How does one binder satisfy positively charged side chains, an exposed greasy patch and a glycine-rich turn that offers mostly backbone? This site on a GntR family transcriptional regulator from Bacillota presents all three to a nanobody. The structures and binding outcomes here are computed predictions, not measurements.

The target: MEILISYQSKDPIYIQIVSQIKKLVLDGKLKHGDSIPAMRSLAKDLNVSVITVQKAYEILRDEGFLNTVVGKGTFVEMPEMHDLKINQKANLITKIDETIKFAYINGFNSDEFLDLVNLQVKLFDDMRKEK

The starting nanobody: QVQLVESGGGSVQAGGSLRLSCAASGYAISKLNIGWFRQAPGKEREGVAALNNEVGTTYYADSVKGRFTVSLDNAKNTVYLQMNSLKPEDTALYYCAAFSVESDKDVVGDDFDYWGQGTQVTVSA

A model of the two together, with the target as the first chain:
């Protein structure tokens, strides 16, 4: 599991851990049911306190990305997609708006933009399925 | 080096309570992560509760949440499992287990270094 800590980021370290694990799960690089490292093991690998990792894991568990089974371990879980989509829809719309504005300012019309979007979605989906 | 001795088991009617003790010797209980496990006849051993002593967090199996509580007495070097609202399906041999808080092992896993001999809990209908 690859997590990169930046001490130059304005985000607290536990937020950086949360964000990167969420991305790995949502990108399919961590799959439902995968084991996650013990808190102390990850803390050693990242050279951070165990309390920092505990805080990150608690947030991930509360948000539905981790599940703990006493006597078995802690595992990756996929949160309910309906709730995730509702919370992120406004954010996604904003990013789409920014991209549309960039395309139109630079001389792409609607048909050209939509063709590029379709192509890039297909390429991205093919890349995710390959590994 | 580390020895764990469970006590407090016995027979009780459904709805009753028992408190199990796990006394440690050879090491300070405050420096051990603790797990409680149980095994009923013909079944696999299952995790019941865990205490991460490094960060002060407790975990419980879904089947015992709200009924069982882990507590610690550092002066007696002992960890307790308070079991309330007991059900016949809680009947099992109960074990405490431990490993050093400095170990990289998972507290909610099953890979513990030290194990007690177990204490029998029997819950009659």
């Amino acid at each position: 599991m690859e997590i990169l800590i930046s001490y130059q980021s304005k985000d607290p370290i536990y937020i950086q851990i949360v964000s990167q694990i969420k991305k790995l799960v949502l990108d399919g690089k961590l799959k439902h049911g995968d084991s996650i490292p013990a808190m102390r093991s990850l803390a050693k690998d990242l050279n951070v306190s165990v309390i920092t990792v505990q805080k990150a894991y608690e947030i991930l568990r509360d948000e539905g990305f981790l599940n703990t089974v006493v006597g078995k371990g802690t595992f990756v879980e996929m949160p309910e997609m309906h709730d995730l989509k509702i919370n992120q829809k406004a954010n996604l719309i904003t990013k789409i708006d920014e991209t549309i504005k960039f395309a139109y300012i630079n001389g792409f019309n609607s048909d050209e933009f939509l063709d590029l979007v379709n192509l890039q979605v297909k390429l991205f989906d093919d890349m995710r399925k390959e590994k | 080096q580390v020895q764990l001795v469970e006590s407090g088991g016995g027979s009780v009617q459904a709805g009753g309570s028992l408190r199990l003790s796990c006394a440690a010797s050879g090491y300070a209980i405050s420096k051990l992560n603790i797990g409680w496990f149980r095994q009923a006849p013909g079944k696999e051993r299952e995790g019941v509760a865990a205490l991460n002593n490094e960060v002060g967090t407790t975990y419980y199996a879904d089947s015992v949440k709200g009924r069982f509580t882990v507590s610690l007495d550092n002066a007696k070097n002992t960890v307790y499992l308070q079991m309330n609202s007991l059900k016949p399906e809680d009947t099992a041999l109960y074990y405490c287990a431990a490993f050093s808080v400095e170990s990289d092992k998972d507290v909610v896993g099953d890979d513990f270094d030290y194990w007690g001999q177990g204490t029998q809990v029997t819950v009659s209908a």

Numbering runs sequentially along each chain rather than by an antibody scheme, and every swap is in the binder. At the start, the binder's CDR2 loop sets E54 against the target's R40 and V50, and V55 against its Q54. From CDR3, D104 forms salt bridges with the target's R40 and K44, while V108 hydrogen-bonds, backbone to backbone, with the target's turn at G71, K72 and G73.

When S103N is introduced into the starting design, predicted binding improves. Serine and asparagine both just graze the target's R40, so the contacts don't explain the gain. This variant becomes the current lead.

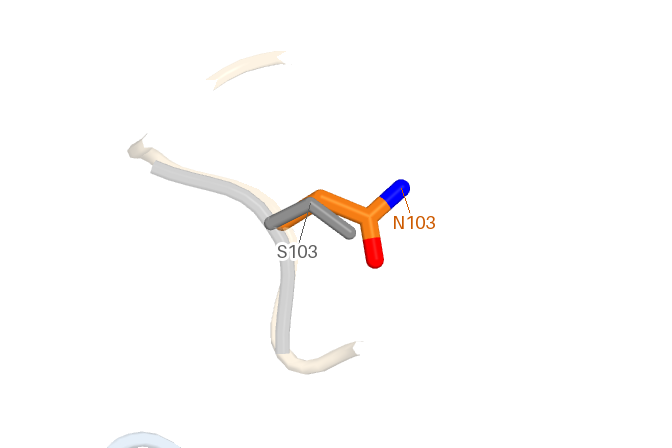
S103N, with no target residue near enough to draw; in close-ups the old side chain is gray, the new one orange and target residues blue. Each close-up shows one of several predicted models, with close polar atoms joined by dashes; a bond that most other predictions lack is treated as absent in the text.

Together, K105P, V108L and D110L are predicted to reduce affinity sharply. In the lead, V108 rests on the target's T68 and G73, while K105 and D110 only brush its A38 and G71, respectively. The variant has no reliable placement on the target. Proline may constrain CDR3 awkwardly, but no single swap can be blamed, and none is kept.

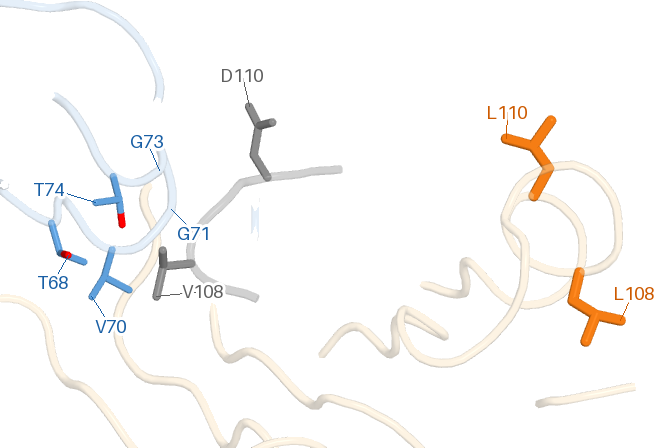
V108L and D110L laid onto the earlier pose, with target T68, V70, G71, G73 and T74.

The T57S variant is expected to bind far worse. T57 hydrogen-bonds to the target's Q54, and with serine no convincing complex emerges. Since the hydroxyl survives, threonine's methyl group may help orient it or shape CDR2. The lead keeps T57.

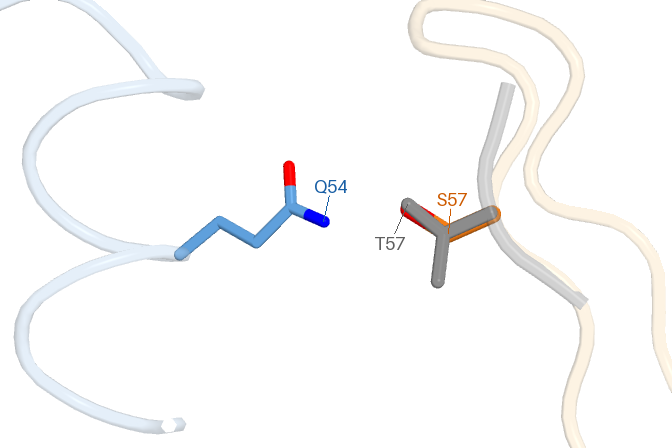
T57S laid onto the earlier pose, beside target Q54.

As a result of Y59L, N103R and D106L, much of the predicted affinity is lost. D106 had sat against the target's A38, with Y59 skimming its M39, R61 and V70, and N103 its R40. Now the binding geometry is uncertain. Adding a positive charge and removing a negative one near R40 could contribute, though the swaps aren't separated. All are dropped.

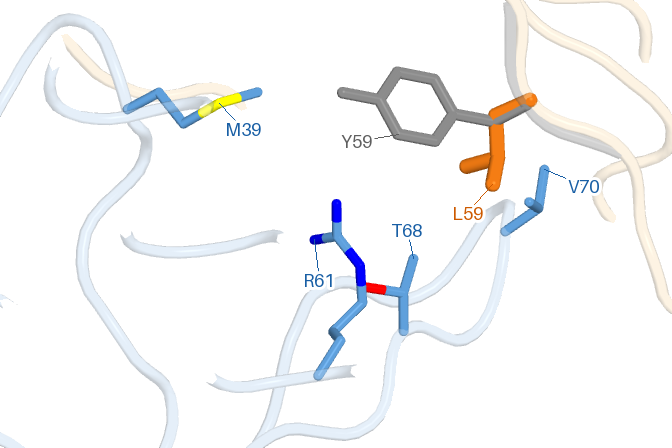
Y59L laid onto the earlier pose, with target M39, R61, T68 and V70.

The binder with V108L alone is a stronger predicted hit than the current lead. Leucine keeps the backbone hydrogen bonds to the turn and still leans on the target's T68, though no longer on G73. Its longer side chain may simply fit that surface better. L108 is carried forward, and the earlier triple's loss now points toward K105P, D110L or the combination.

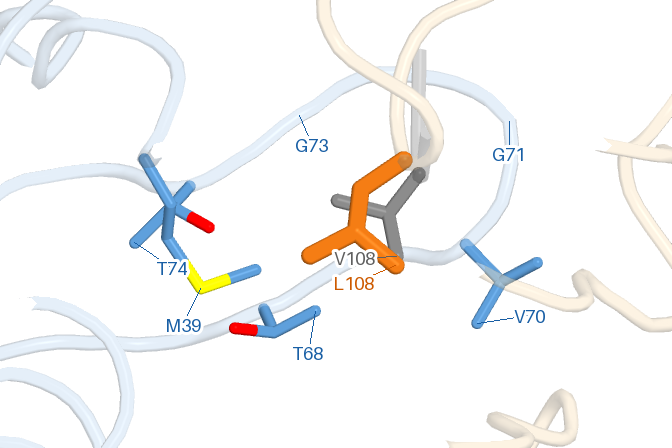
V108L among target M39, T68, V70, G71, G73 and T74.

Checked in silico, N103Y looks like a major downgrade. Tyrosine makes the same glancing contact with the target's R40 as asparagine, so the contacts offer no explanation. Perhaps the loop accommodates a large ring poorly. N103 stays.

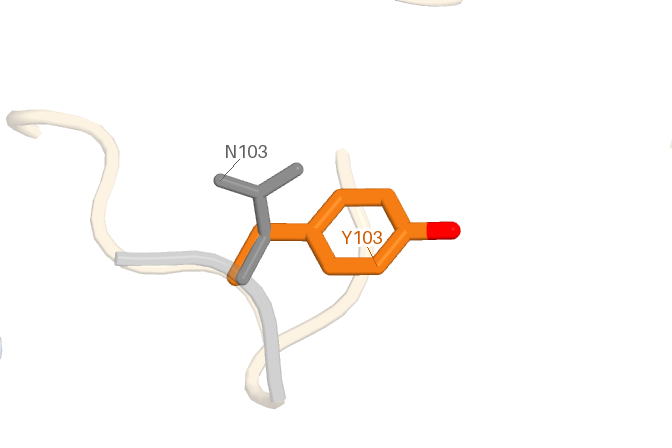
N103Y, with no target residue close enough to appear.

When N52E, D104E and G109N enter the current lead, predicted binding declines steeply. D104 had paired with the target's R40 and K44, while N52 lightly touched its M39 and G109 its turn. The variant finds no dependable fit and is set aside. Glutamate preserves the charge at 104 but may carry it too far out, and either companion swap could also be responsible.

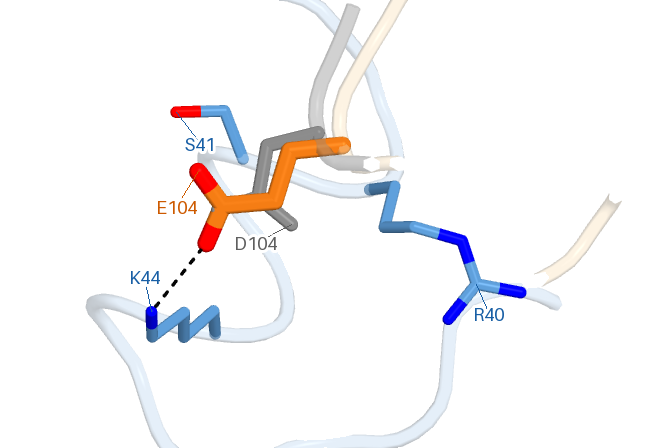
D104E with target R40, S41 and K44.

In the modelled complex, L108E is a strongly affinity-reducing change. Leucine lay against the target's T68 with its backbone bonded to the turn, whereas glutamate leaves the binder without a clear position. Tucking a charge into that spot probably costs too much in lost hydration. Leucine remains.

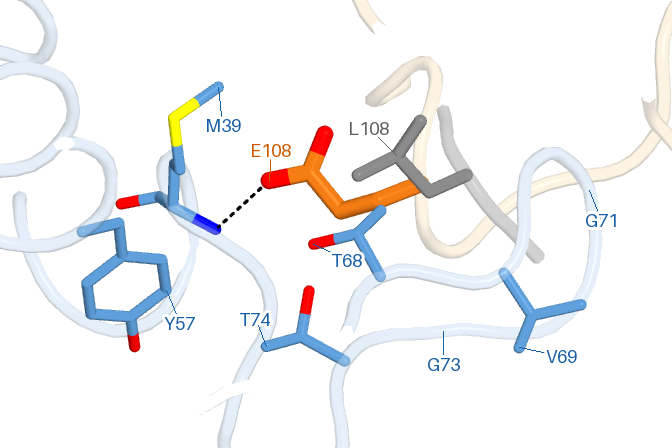
L108E among target M39, Y57, T68, V69, G71, G73 and T74.

The G109D variant is predicted to bind worse. Both residues only skim the target's G71, K72 and G73, so no lost contact accounts for it. Glycine's flexibility may help neighboring L108 line up its backbone, and the lead retains it.

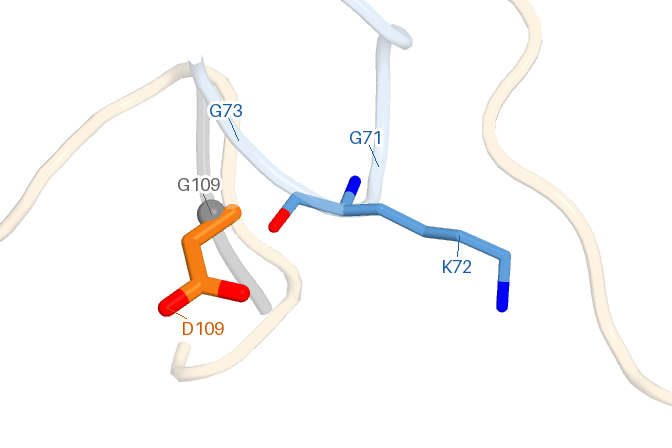
G109D beside target G71, K72 and G73.

With V55I, L108V and F112Y, computed affinity is lost. In the current lead, V55 meets the target's V50 and I51; isoleucine here meets V50 and Q54. Valine at 108 regains contact with the target's G73, and neither ring at 112 engages the target steadily. Undoing the helpful V108L is a plausible cause, and this step is discarded.

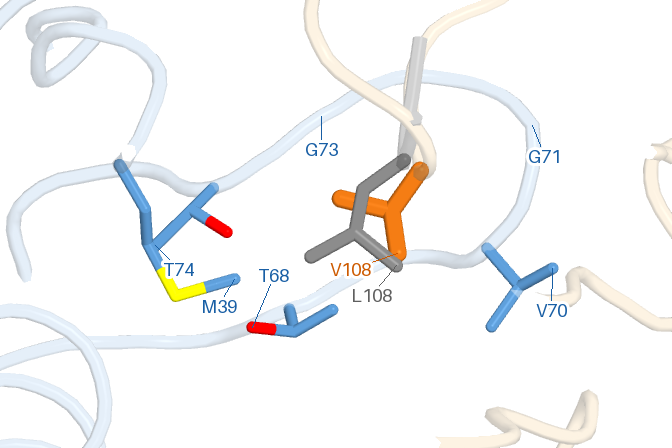
L108V among target M39, T68, V70, G71, G73 and T74.

The binder with E102R, L108I and G109W is a far weaker predicted hit. The lead has a backbone hydrogen bond between E102 and the target's R40, with L108 and G109 along the turn, but this variant can't be placed with confidence. Charge repulsion near R40 and crowding at the turn are both possible. The lead is unchanged.

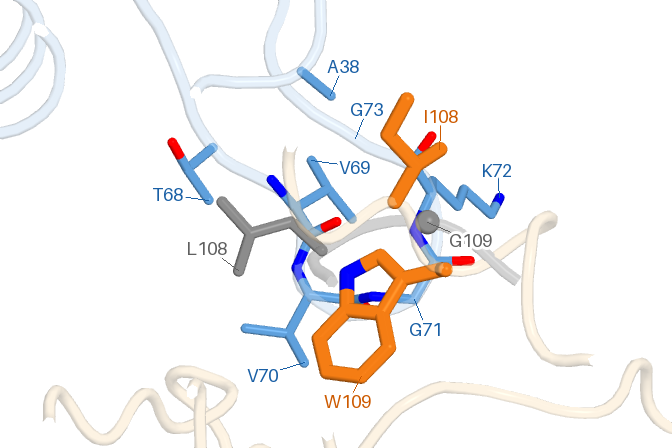
L108I and G109W laid onto the earlier pose, with target A38, T68, V69, V70, G71, K72 and G73.

Checked computationally, T57N with D104W and L108S looks like a severe downgrade. This step alters the partner of the target's Q54, removes the acid facing its R40 and K44, and shrinks the side chain on its T68. No trustworthy pose remains to show which matters most, and none is adopted.

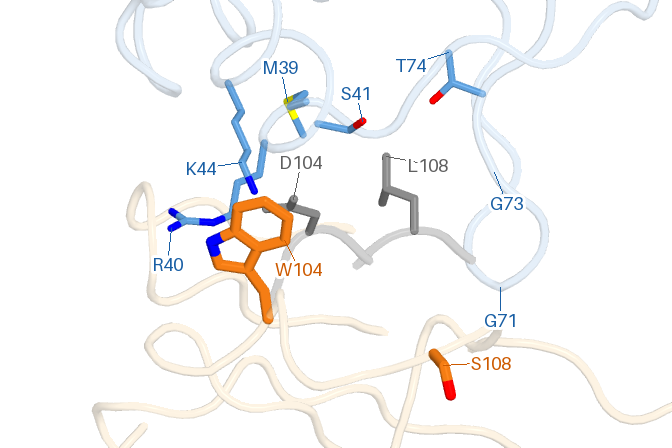
D104W and L108S laid onto the earlier pose, with target M39, R40, S41, K44, G71, G73 and T74.

When N52L, V55I and T57I are introduced, predicted binding improves. L52 presses on the target's M39, which asparagine only grazed, and the binder's Y59 now settles against that methionine too. I55 keeps valine's contacts with the target's V50 and I51 and adds Q54. I57 gives up the hydrogen bond to Q54 and hardly touches it. Broader nonpolar packing seems to outweigh that loss, though no one swap can take the credit. All three join the current lead.

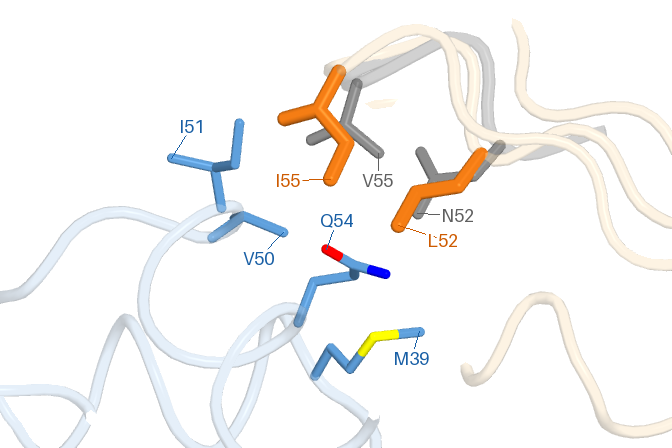
V55I and N52L with target M39, V50, I51 and Q54.

The combination of A50S, E102P and L108W greatly reduces modelled affinity. A50 had just reached the target's V70, E102 bonded to its R40, and L108 lay on its T68. The variant has no well-defined bound position and is dropped. Proline could distort the backbone, or tryptophan could be too large beside the turn.

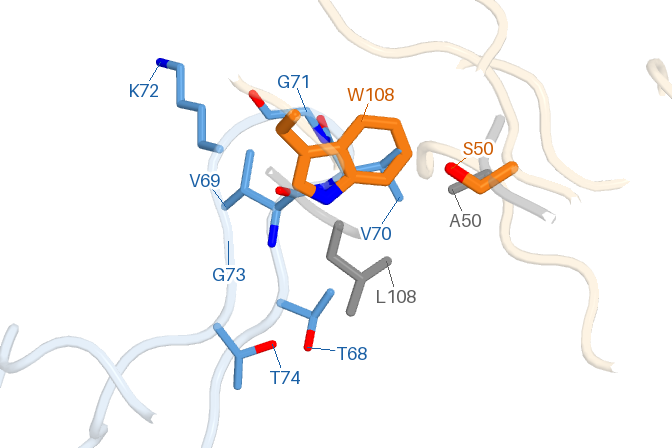
L108W and A50S laid onto the earlier pose, with target T68 through T74.

The variant with I55T, D106T and G109S is expected to bind far worse. I55 had covered the target's V50, I51 and Q54, with D106 on its A38 and G109 brushing the turn. No credible arrangement replaces these contacts. A more polar 55, a lost charge or a stiffer loop might each contribute, and the lead stands.

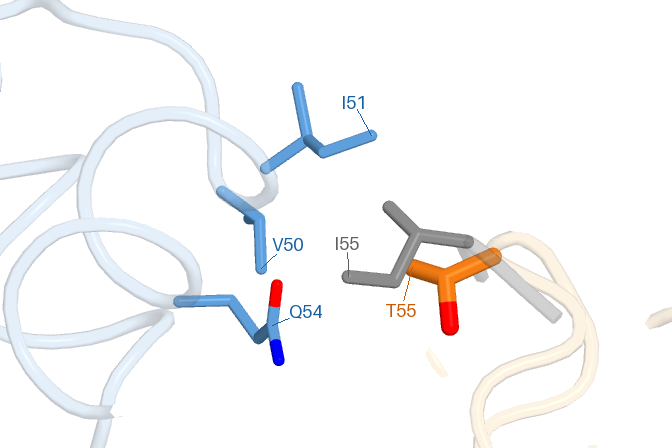
I55T laid onto the earlier pose, with target V50, I51 and Q54.

As a result of D104Y, predicted affinity falls a long way. Aspartate forms salt bridges with the target's R40 and K44 and nestles against S41; with tyrosine, the binder has no settled pose. A bulky neutral ring can't supply that charge pairing, which likely explains the loss. D104 stays.

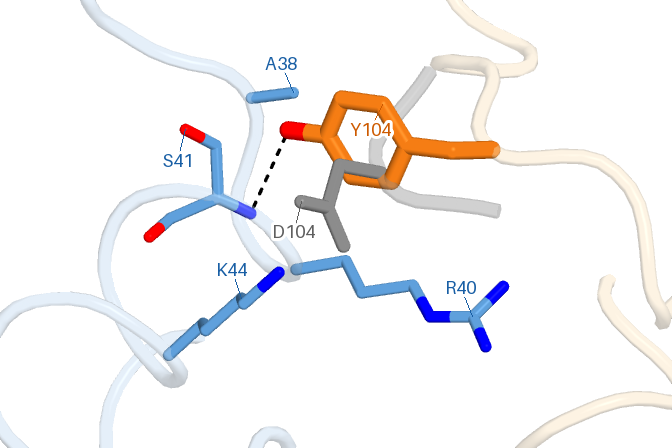
D104Y with target A38, R40, S41 and K44.

The best design overall carries N52L, V55I, T57I, S103N and V108L. It is predicted to bind far better than the start, with a confidently modelled interface.

Its sequence: QVQLVESGGGSVQAGGSLRLSCAASGYAISKLNIGWFRQAPGKEREGVAALLNEIGITYYADSVKGRFTVSLDNAKNTVYLQMNSLKPEDTALYYCAAFSVENDKDVLGDDFDYWGQGTQVTVSA

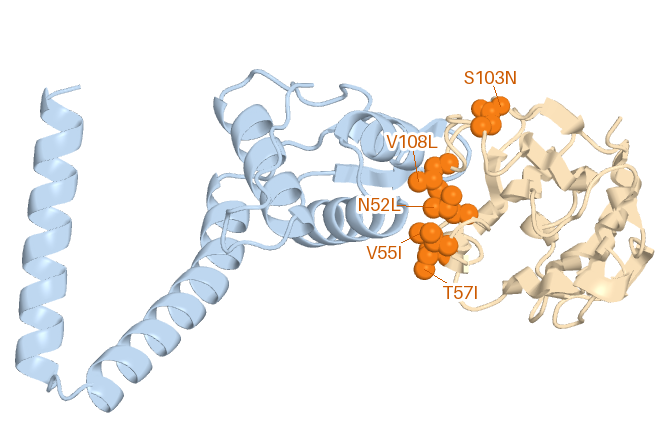
The final complex, with the target pale blue, the binder pale orange and side chains that differ from the start as orange spheres.

The predictions favor a binder that answers each part of this site with matching chemistry. Facing the target's R40 and K44, they favor acids: D104 pairs with both, and E54, never varied, pairs with R40. E102 adds a backbone hydrogen bond and D106 rests on the target's A38, though neither was changed alone. Over the target's M39, V50 and I51, they favor nonpolar packing from L52, I55 and Y59, with I57 alongside as part of the set. At the turn, they favor backbone pairing and a leucine at 108 against the target's T68, with glycine at 109 and framework F37 on the target's G71.

They argue against tyrosine in place of D104, acids at 108 or 109, and trimming T57 to serine. Even a position that scarcely meets the target deserves care: at 103, asparagine is favored over serine, and tyrosine is best avoided.